# Fitting a two-helix minibinder to a bacterial globin-sensor domain

This site on a bacterial globin-sensor domain-containing protein poses a problem of mixed chemistry. Its largely helical surface offers aromatic and aliphatic side chains alongside acids and bases, so a binder has to cover greasy surface without stranding a charge. Our binder is a 63-residue miniprotein with two helices. All structures here are computed, and each binding outcome rests on a predicted score for the interface, not on a measurement.

Target sequence: MVDSIKLLDVTEQNVEEIAEHWAMEVQKNKRTTHYQNIKKEKLVVYAIDFYRNLKKLLVPDDRIEFTQKYFLKYAKKCHEIGIPLHEAIYGLNLMRRHMWLYADFQAIFIDALEHNQAIDSIMRIMLMMDYAVYEITQYYLDKQ

Starting binder: LRELVRGFTPEQVAFLERLYRQIRANYADFLENTDPASYPEIARREERVIRQFEEFLAAWYAQ

Co-folded model of the target and the binder:
């Protein structure tokens, strides 16, 4: 439970601003045009939910059931509000990108004591995203 | 510079270099697919992140 990853702490401390920036971008980005049909305030709420669940999503591999259930819910919501598969996946990648923008990566580059843990946490985020893509894709295919 | 890279392994640096390339690609995609003048704070944060990686990698390969 000592998973004090500076990236995740910074995300939690700035969750509303990060979610706002994601929602603004996903409504103006040429690759995610169907998000324009959803009120920005709803998109902010959806992104806050994602960012607030990140620590639970990065718990050790024996919590894969939580990760699967979370991204099934995520996929179901995206599908219900009319987001096509490729935009749902691109939008998820943008959530990760907006988290990187706030990270400043200080724990990696300045505080040498913590860099092993910070790098391992970033690697876990990348792995979690691979699982998310699988689950979202499977959900959409099952709905066809 | 030397303190900046102290304690890193070549495998860790290879990973950071891949992440750096992803961050640069994401920024290029942002510039191409949105209006960056509407989001100056995003551009500033992106430039700061890119600078941090570039300083680190430059120091690593200079030793």
């Amino acid at each position: 439970m000592v998973d004090s990853i500076k990236l995740l702490d910074v995300t939690e401390q700035n969750v509303e601003e990060i979610a706002e920036h994601w929602a603004m971008e996903v409504q103006k980005n040429k690759r995610t045009t169907h998000y324009q049909n959803i009120k920005k305030e709803k998109l902010v709420v959806y992104a806050i939910d994602f960012y607030r669940n990140l620590k639970k999503l990065l718990v050790p591999d024996d919590r894969i059931e939580f990760t699967q259930k979370y991204f099934l819910k995520y996929a179901k919501k995206c599908h219900e509000i009319g987001i096509p598969l490729h935009e749902a996946i691109y939008g998820l990648n943008l959530m990760r990108r907006h988290m990187w923008l706030y990270a400043d990566f200080q724990a990696i580059f300045i505080d040498a004591l913590e860099h092993n843990q910070a790098i391992d946490s970033i690697m876990r985020i990348m792995l979690m995203m691979d699982y998310a893509v699988y689950e979202i894709t499977q959900y959409y295919l099952d709905k066809q | 510079l030397r303190e900046l890279v102290r304690g890193f392994t070549p495998e860790q640096v290879a990973f950071l270099e891949r992440l750096y390339r992803q961050i640069r690609a994401n920024y290029a995609d942002f510039l191409e697919n949105t209006d960056p003048a509407s989001y100056p704070e995003i551009a500033r944060r992106e430039e700061r992140v890119i600078r941090q990686f570039e300083e680190f990698l430059a120091a690593w390969y200079a030793q």

Each round makes substitutions in the parent sequence, meaning the best design so far. Residues belong to the binder unless marked as the target's.

## Both ends of the interface

Round 1 combines F8V+V49I+F53H and gives a predicted loss. In the N-terminal loop, F8 covers target H115 and I119, whereas valine reaches only H115. On helix 2, I49 shifts from target F105 to W100, and H53 keeps F105 but trades F109 for W100. Giving up two phenylalanines probably weakens the hydrophobic cover, though the three effects cannot be separated.

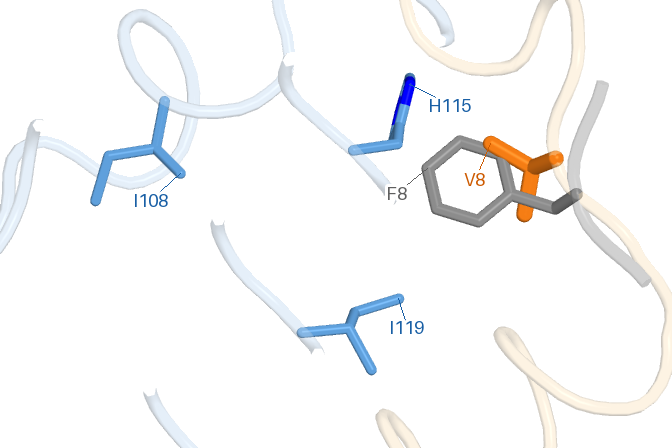
F8V near target I108, H115 and I119, with the old side chain gray, the new one orange and target residues blue. In every panel, a dashed line is a polar contact in that particular model; a bond that most other predictions lack is treated as absent in the text.

In round 2, Q12S+Q22R+N33S, all on helix 1, brings a large predicted loss. S12 loses glutamine's hydrogen bond to target N116 and only grazes I119, while R22 settles against target M126. S33 keeps the backbone hydrogen bond with target K30 and adds a bond to N29, but leaves R31. The shorter side chains may cost more than the new contacts repay.

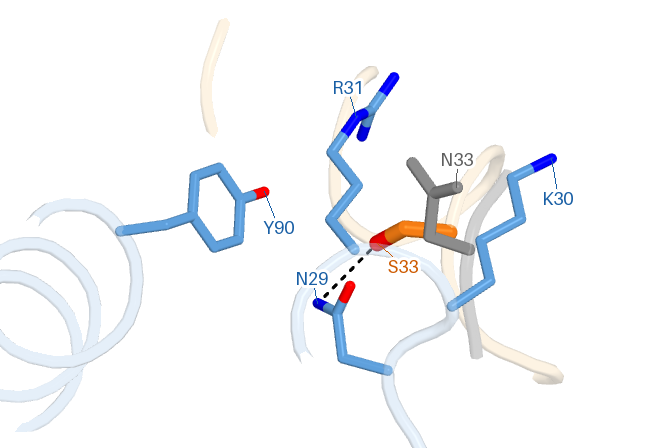
N33S with target N29, K30, R31 and Y90.

## The far end of helix 1

Round 3 tries D29I alone, and the predicted loss is large. The aspartate forms a salt bridge with target R31 and a hydrogen bond to Y90. Isoleucine can do neither, and the binder no longer finds a reliable placement, which suggests that this carboxylate is an anchor.

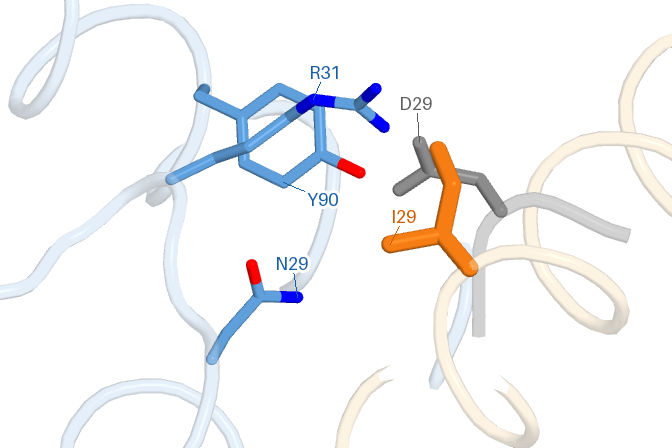
D29I beside target N29, R31 and Y90.

A large predicted loss follows F30I+E32Y+F56M in round 4. In the parent, F30 lies against target E25 and R97, E32 just brushes K30, and F56 on helix 2 has no steady partner. Removing the F30 ring is a plausible cause, but the variant's position is too uncertain to tell.

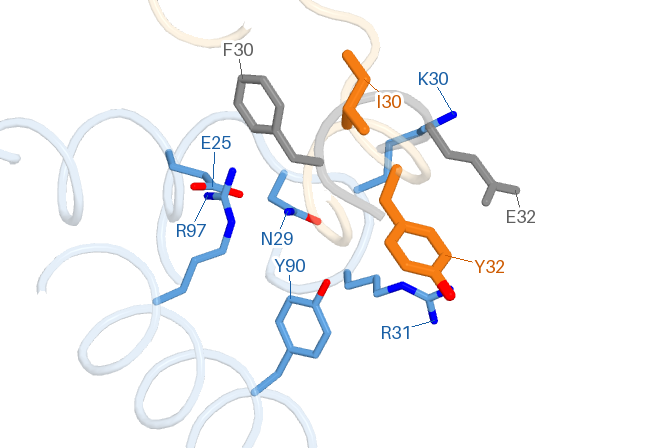
F30I and E32Y, laid onto the earlier design's pose, with target E25, N29, K30, R31, Y90 and R97.

## The N-terminal loop and its neighbors

Round 5, L4W+F8I+Q22N, produces a large predicted loss. Where L4 has no steady contact, tryptophan reaches target F109 and H115, and its backbone takes over the hydrogen bond to H115 from G7. I8 retains target H115 and I119, and position 22 stays peripheral. The contacts do not explain so steep a drop.

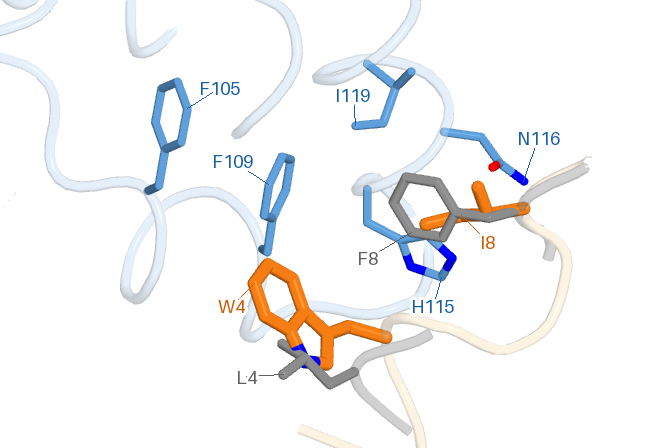
L4W and F8I, with the old binder laid onto the new pose, near target F105, F109, H115, N116 and I119.

With G7L+S38A+Q52I, round 6 yields a predicted gain, and all three enter the parent sequence. L7 preserves the backbone hydrogen bond to target H115, and A38, in the connecting loop, gives up a faint contact with target K28. On helix 2, Q52 hardly reaches target D104 and F105, but isoleucine nestles against F105, Q106 and F109. A hydrophobe beside two aromatic rings is the likeliest benefit, although it is not tested alone.

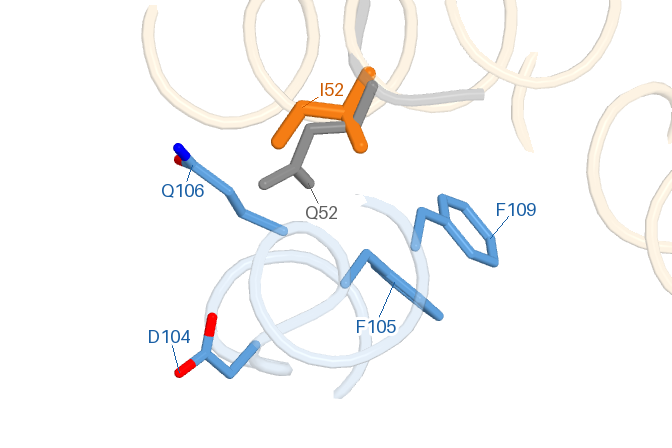
Q52I against target D104, F105, Q106 and F109.

L4N, in round 7, is a predicted gain and is carried forward. In the current parent, L4 rests on target I110 and D111. Asparagine instead hydrogen-bonds to the backbone of I110 and touches A112. A small amide seems well matched to this edge, where target backbone is available for bonding.

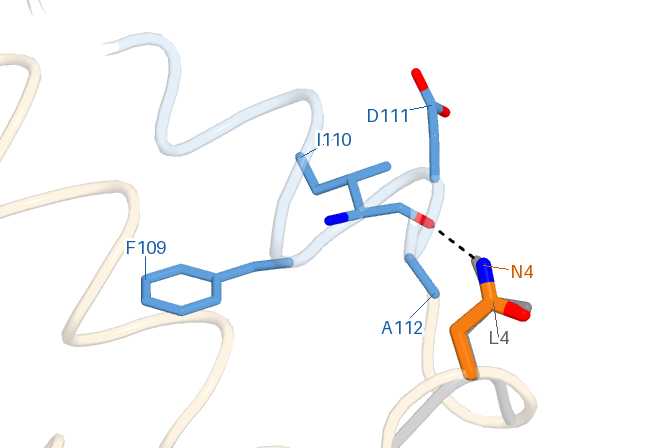
L4N with target F109, I110, D111 and A112.

## Around the target's aromatic patch

Round 8 makes E32H+F53L+F56M, for a large predicted loss. H32 gains a backbone hydrogen bond to target K30, and M56 keeps the contact that F56 now has with target F109. L53, however, loses both target F105 and F109. Together with round 1, this hints that position 53 needs its phenyl ring, though neither round isolates it.

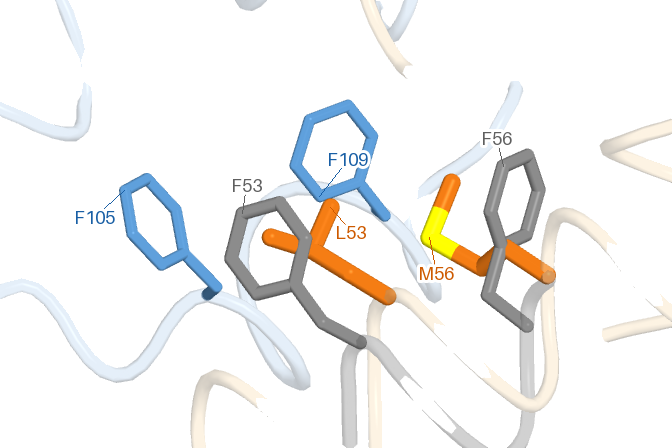
F53L and F56M facing target F105 and F109.

Round 9 tests L19S, and the result is a predicted loss. From the middle of helix 1, leucine contacts target W100, F105 and I122. Serine barely reaches I122, and I23 also comes away from target W100. A small polar group presumably leaves this greasy hollow underfilled.

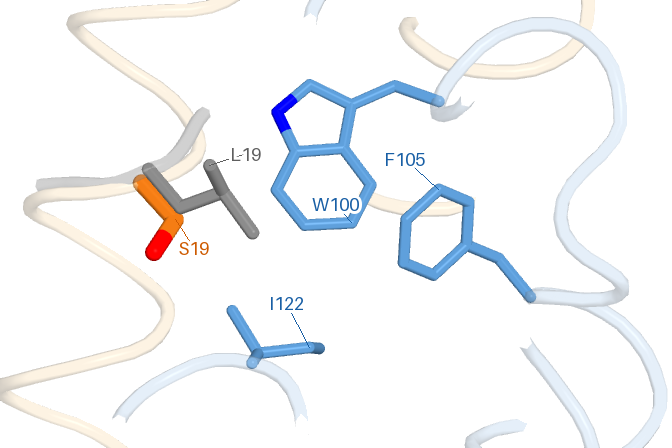
L19S among target W100, F105 and I122.

L1M leaves the prediction essentially unchanged in round 10 and is not kept. The terminal leucine only skims target I110, and methionine has no steady contact, so little appears to be at stake.

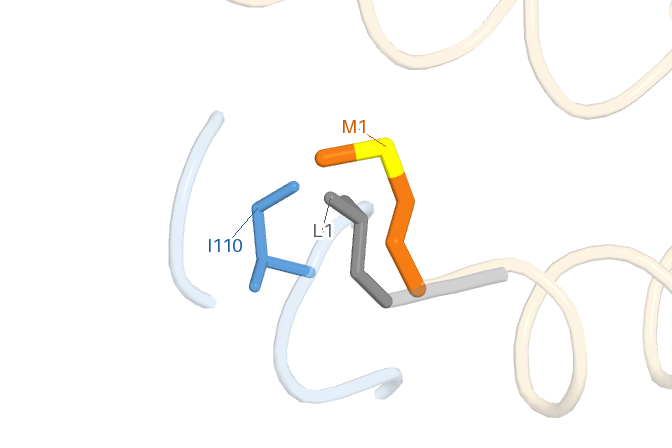
L1M near target I110.

Round 11 introduces L16F on helix 1, at a predicted loss. The ring keeps leucine's contacts with target F109 and I119 and adds I108. Meanwhile F8 loses target I119, F15 loses M126 and I23 loses W100. The extra bulk may prop the neighboring side chains off the surface.

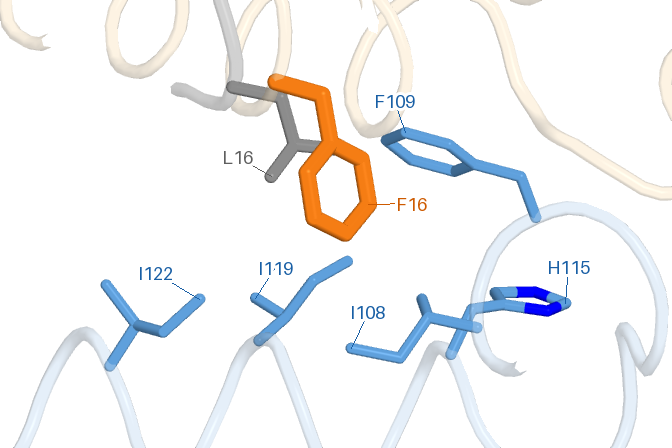
L16F with target I108, F109, H115, I119 and I122.

## Around target R31 and R97

In round 12, N33E causes a large predicted loss. Glutamate forms salt bridges with target R31 and R97 and a hydrogen bond to N29, but sits close to the like charge of E25. Asparagine's backbone hydrogen bond with target K30 disappears, and F30 leaves R97. Repulsion and a displaced helix end may outweigh the new ion pairs.

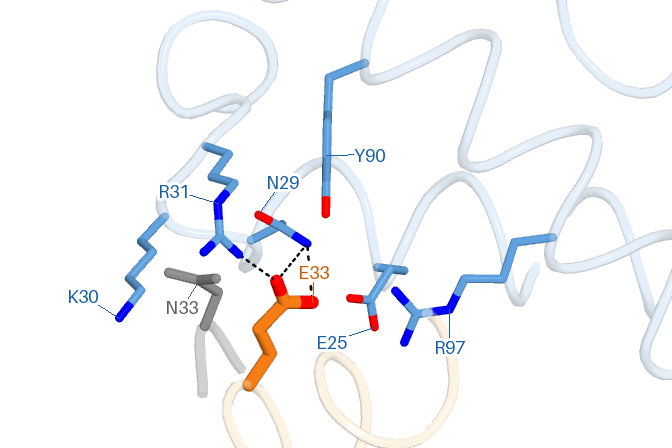
N33E amid target E25, N29, K30, R31, Y90 and R97.

Round 13 makes E46Y on helix 2, a predicted gain that joins the parent sequence. Tyrosine stays against target L101 and gives up glutamate's salt bridge with R97. That arginine now takes a hydrogen bond from N26 and pairs with D29. The ring may cover the leucine better, while helix 1 compensates for the missing charge.

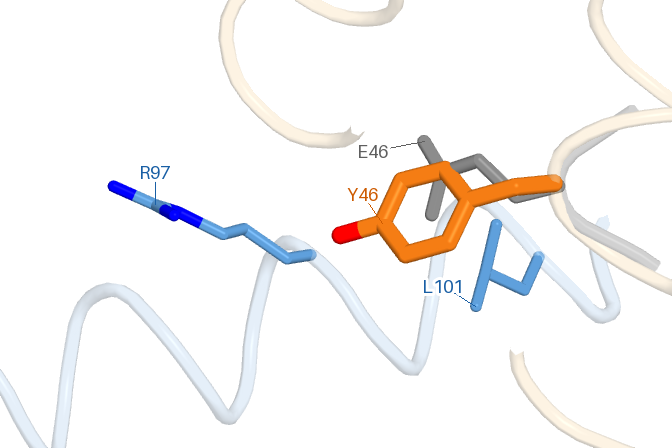
E46Y beside target R97 and L101.

## Along the helices and the connecting loop

For I23K+E41L+F56L in round 14, the predicted loss is large. In the parent, I23 leans on target W100 and F56 on F109, while E41 hydrogen-bonds to target H21 despite the nearby acid E17. No dependable pose emerges for the variant. A lysine charge in the hydrophobic patch is one suspect, but the other substitutions may contribute.

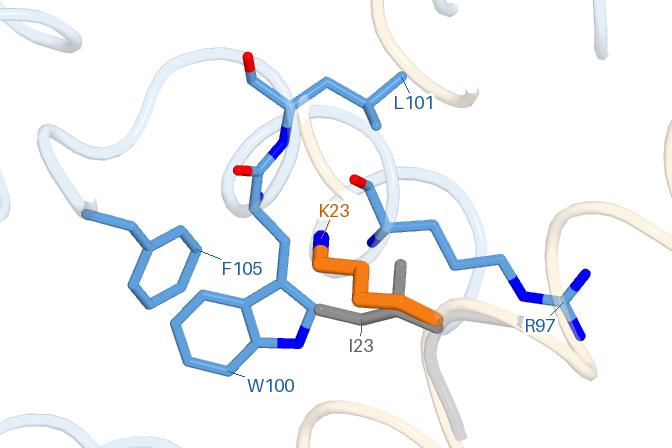
I23K, laid onto the earlier design's pose, with target R97, W100, L101 and F105.

Q12M, in round 15, makes no real predicted difference, so glutamine stays. Methionine exchanges the hydrogen bond to target N116 for packing across H115, N116 and I119. Considering the serine of round 2, reach may matter more here than polarity.

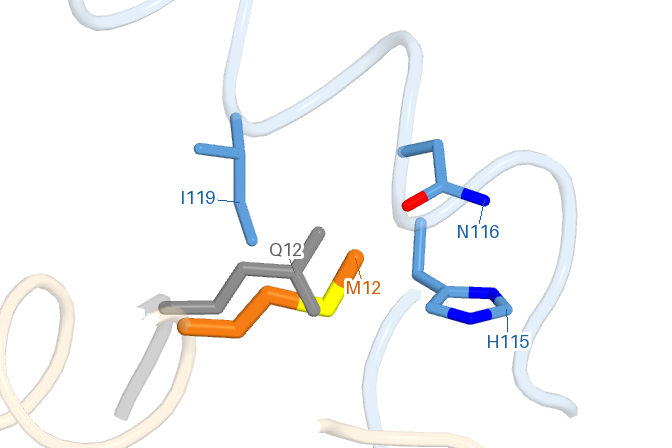
Q12M with target H115, N116 and I119.

Round 16 combines A38S+Y39L+I52Q and shows a large predicted loss, with no trustworthy placement of the binder. A38 has no steady contact, but Y39 in the connecting loop lies on target M24 and K28, and I52 on target F105, Q106 and F109. Since S38 and Q52 both occur in the starting design, which does adopt a pose, suspicion falls on losing the tyrosine, perhaps compounded by losing I52.

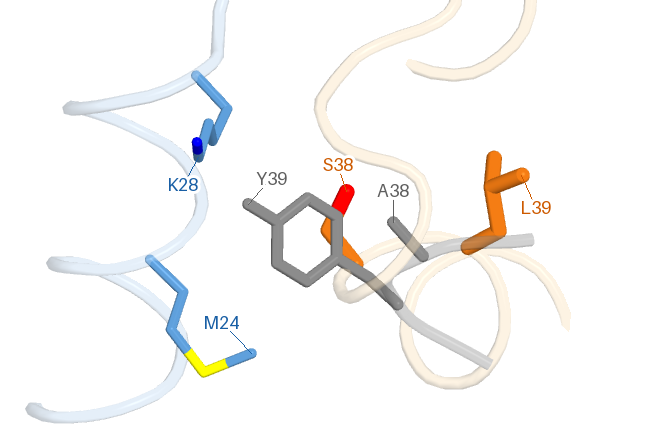
Y39L and A38S, laid onto the earlier design's pose, near target M24 and K28.

In round 17, N26D on helix 1 is predicted to be about neutral and is not adopted. Aspartate replaces the hydrogen bond to target R97 with salt bridges to R96 and R97. The cost of stripping water from these charges may cancel their attraction.

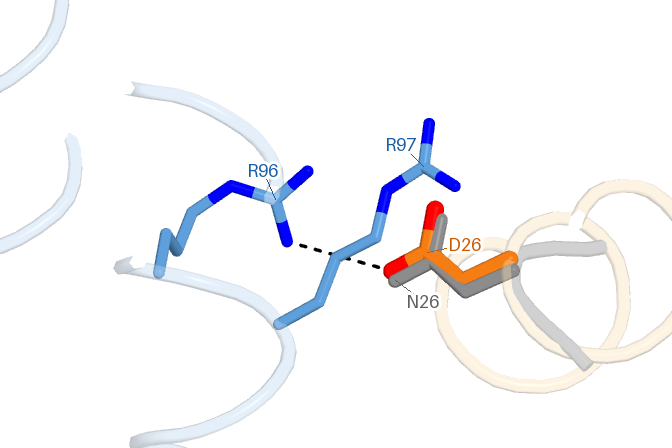
N26D facing target R96 and R97.

## What this target wants

The best design is the round 13 sequence, carrying L4N+G7L+S38A+Q52I+E46Y. It has a confidently modelled interface and a large predicted gain over the start.

Final binder: LRENVRLFTPEQVAFLERLYRQIRANYADFLENTDPAAYPEIARRYERVIRIFEEFLAAWYAQ

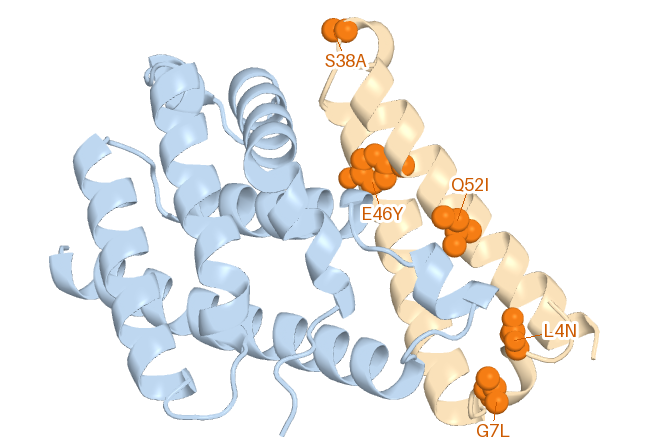
The final complex, with the target pale blue, the binder pale orange and side chains that differ from the start as orange spheres.

The predictions favor a continuous hydrophobic face over target W100, F105, F109, I119 and I122. In the best design, F8, F15, L16, L19 and I23 supply one side, and V49, I52, F53 and F56 the other. Fit matters, since leucine does better than phenylalanine at 16 and than serine at 19. Tyrosine suits position 46 beside target L101 and, on less direct evidence, position 39 over target M24 and K28.

At the edges, the predictions favor particular polar groups: a carboxylate at 29 for target R31, Y90 and R97, asparagine at 33 beside target K30, and asparagine at 4 for the backbone of target I110. Positions 1, 12 and 26 tolerate the alternatives tried singly. They argue against a hydrophobe at 29, an acid at 33 near target E25 and, more tentatively, removing the interface's aromatic rings. Extra salt bridges alone are no assurance of tighter predicted binding.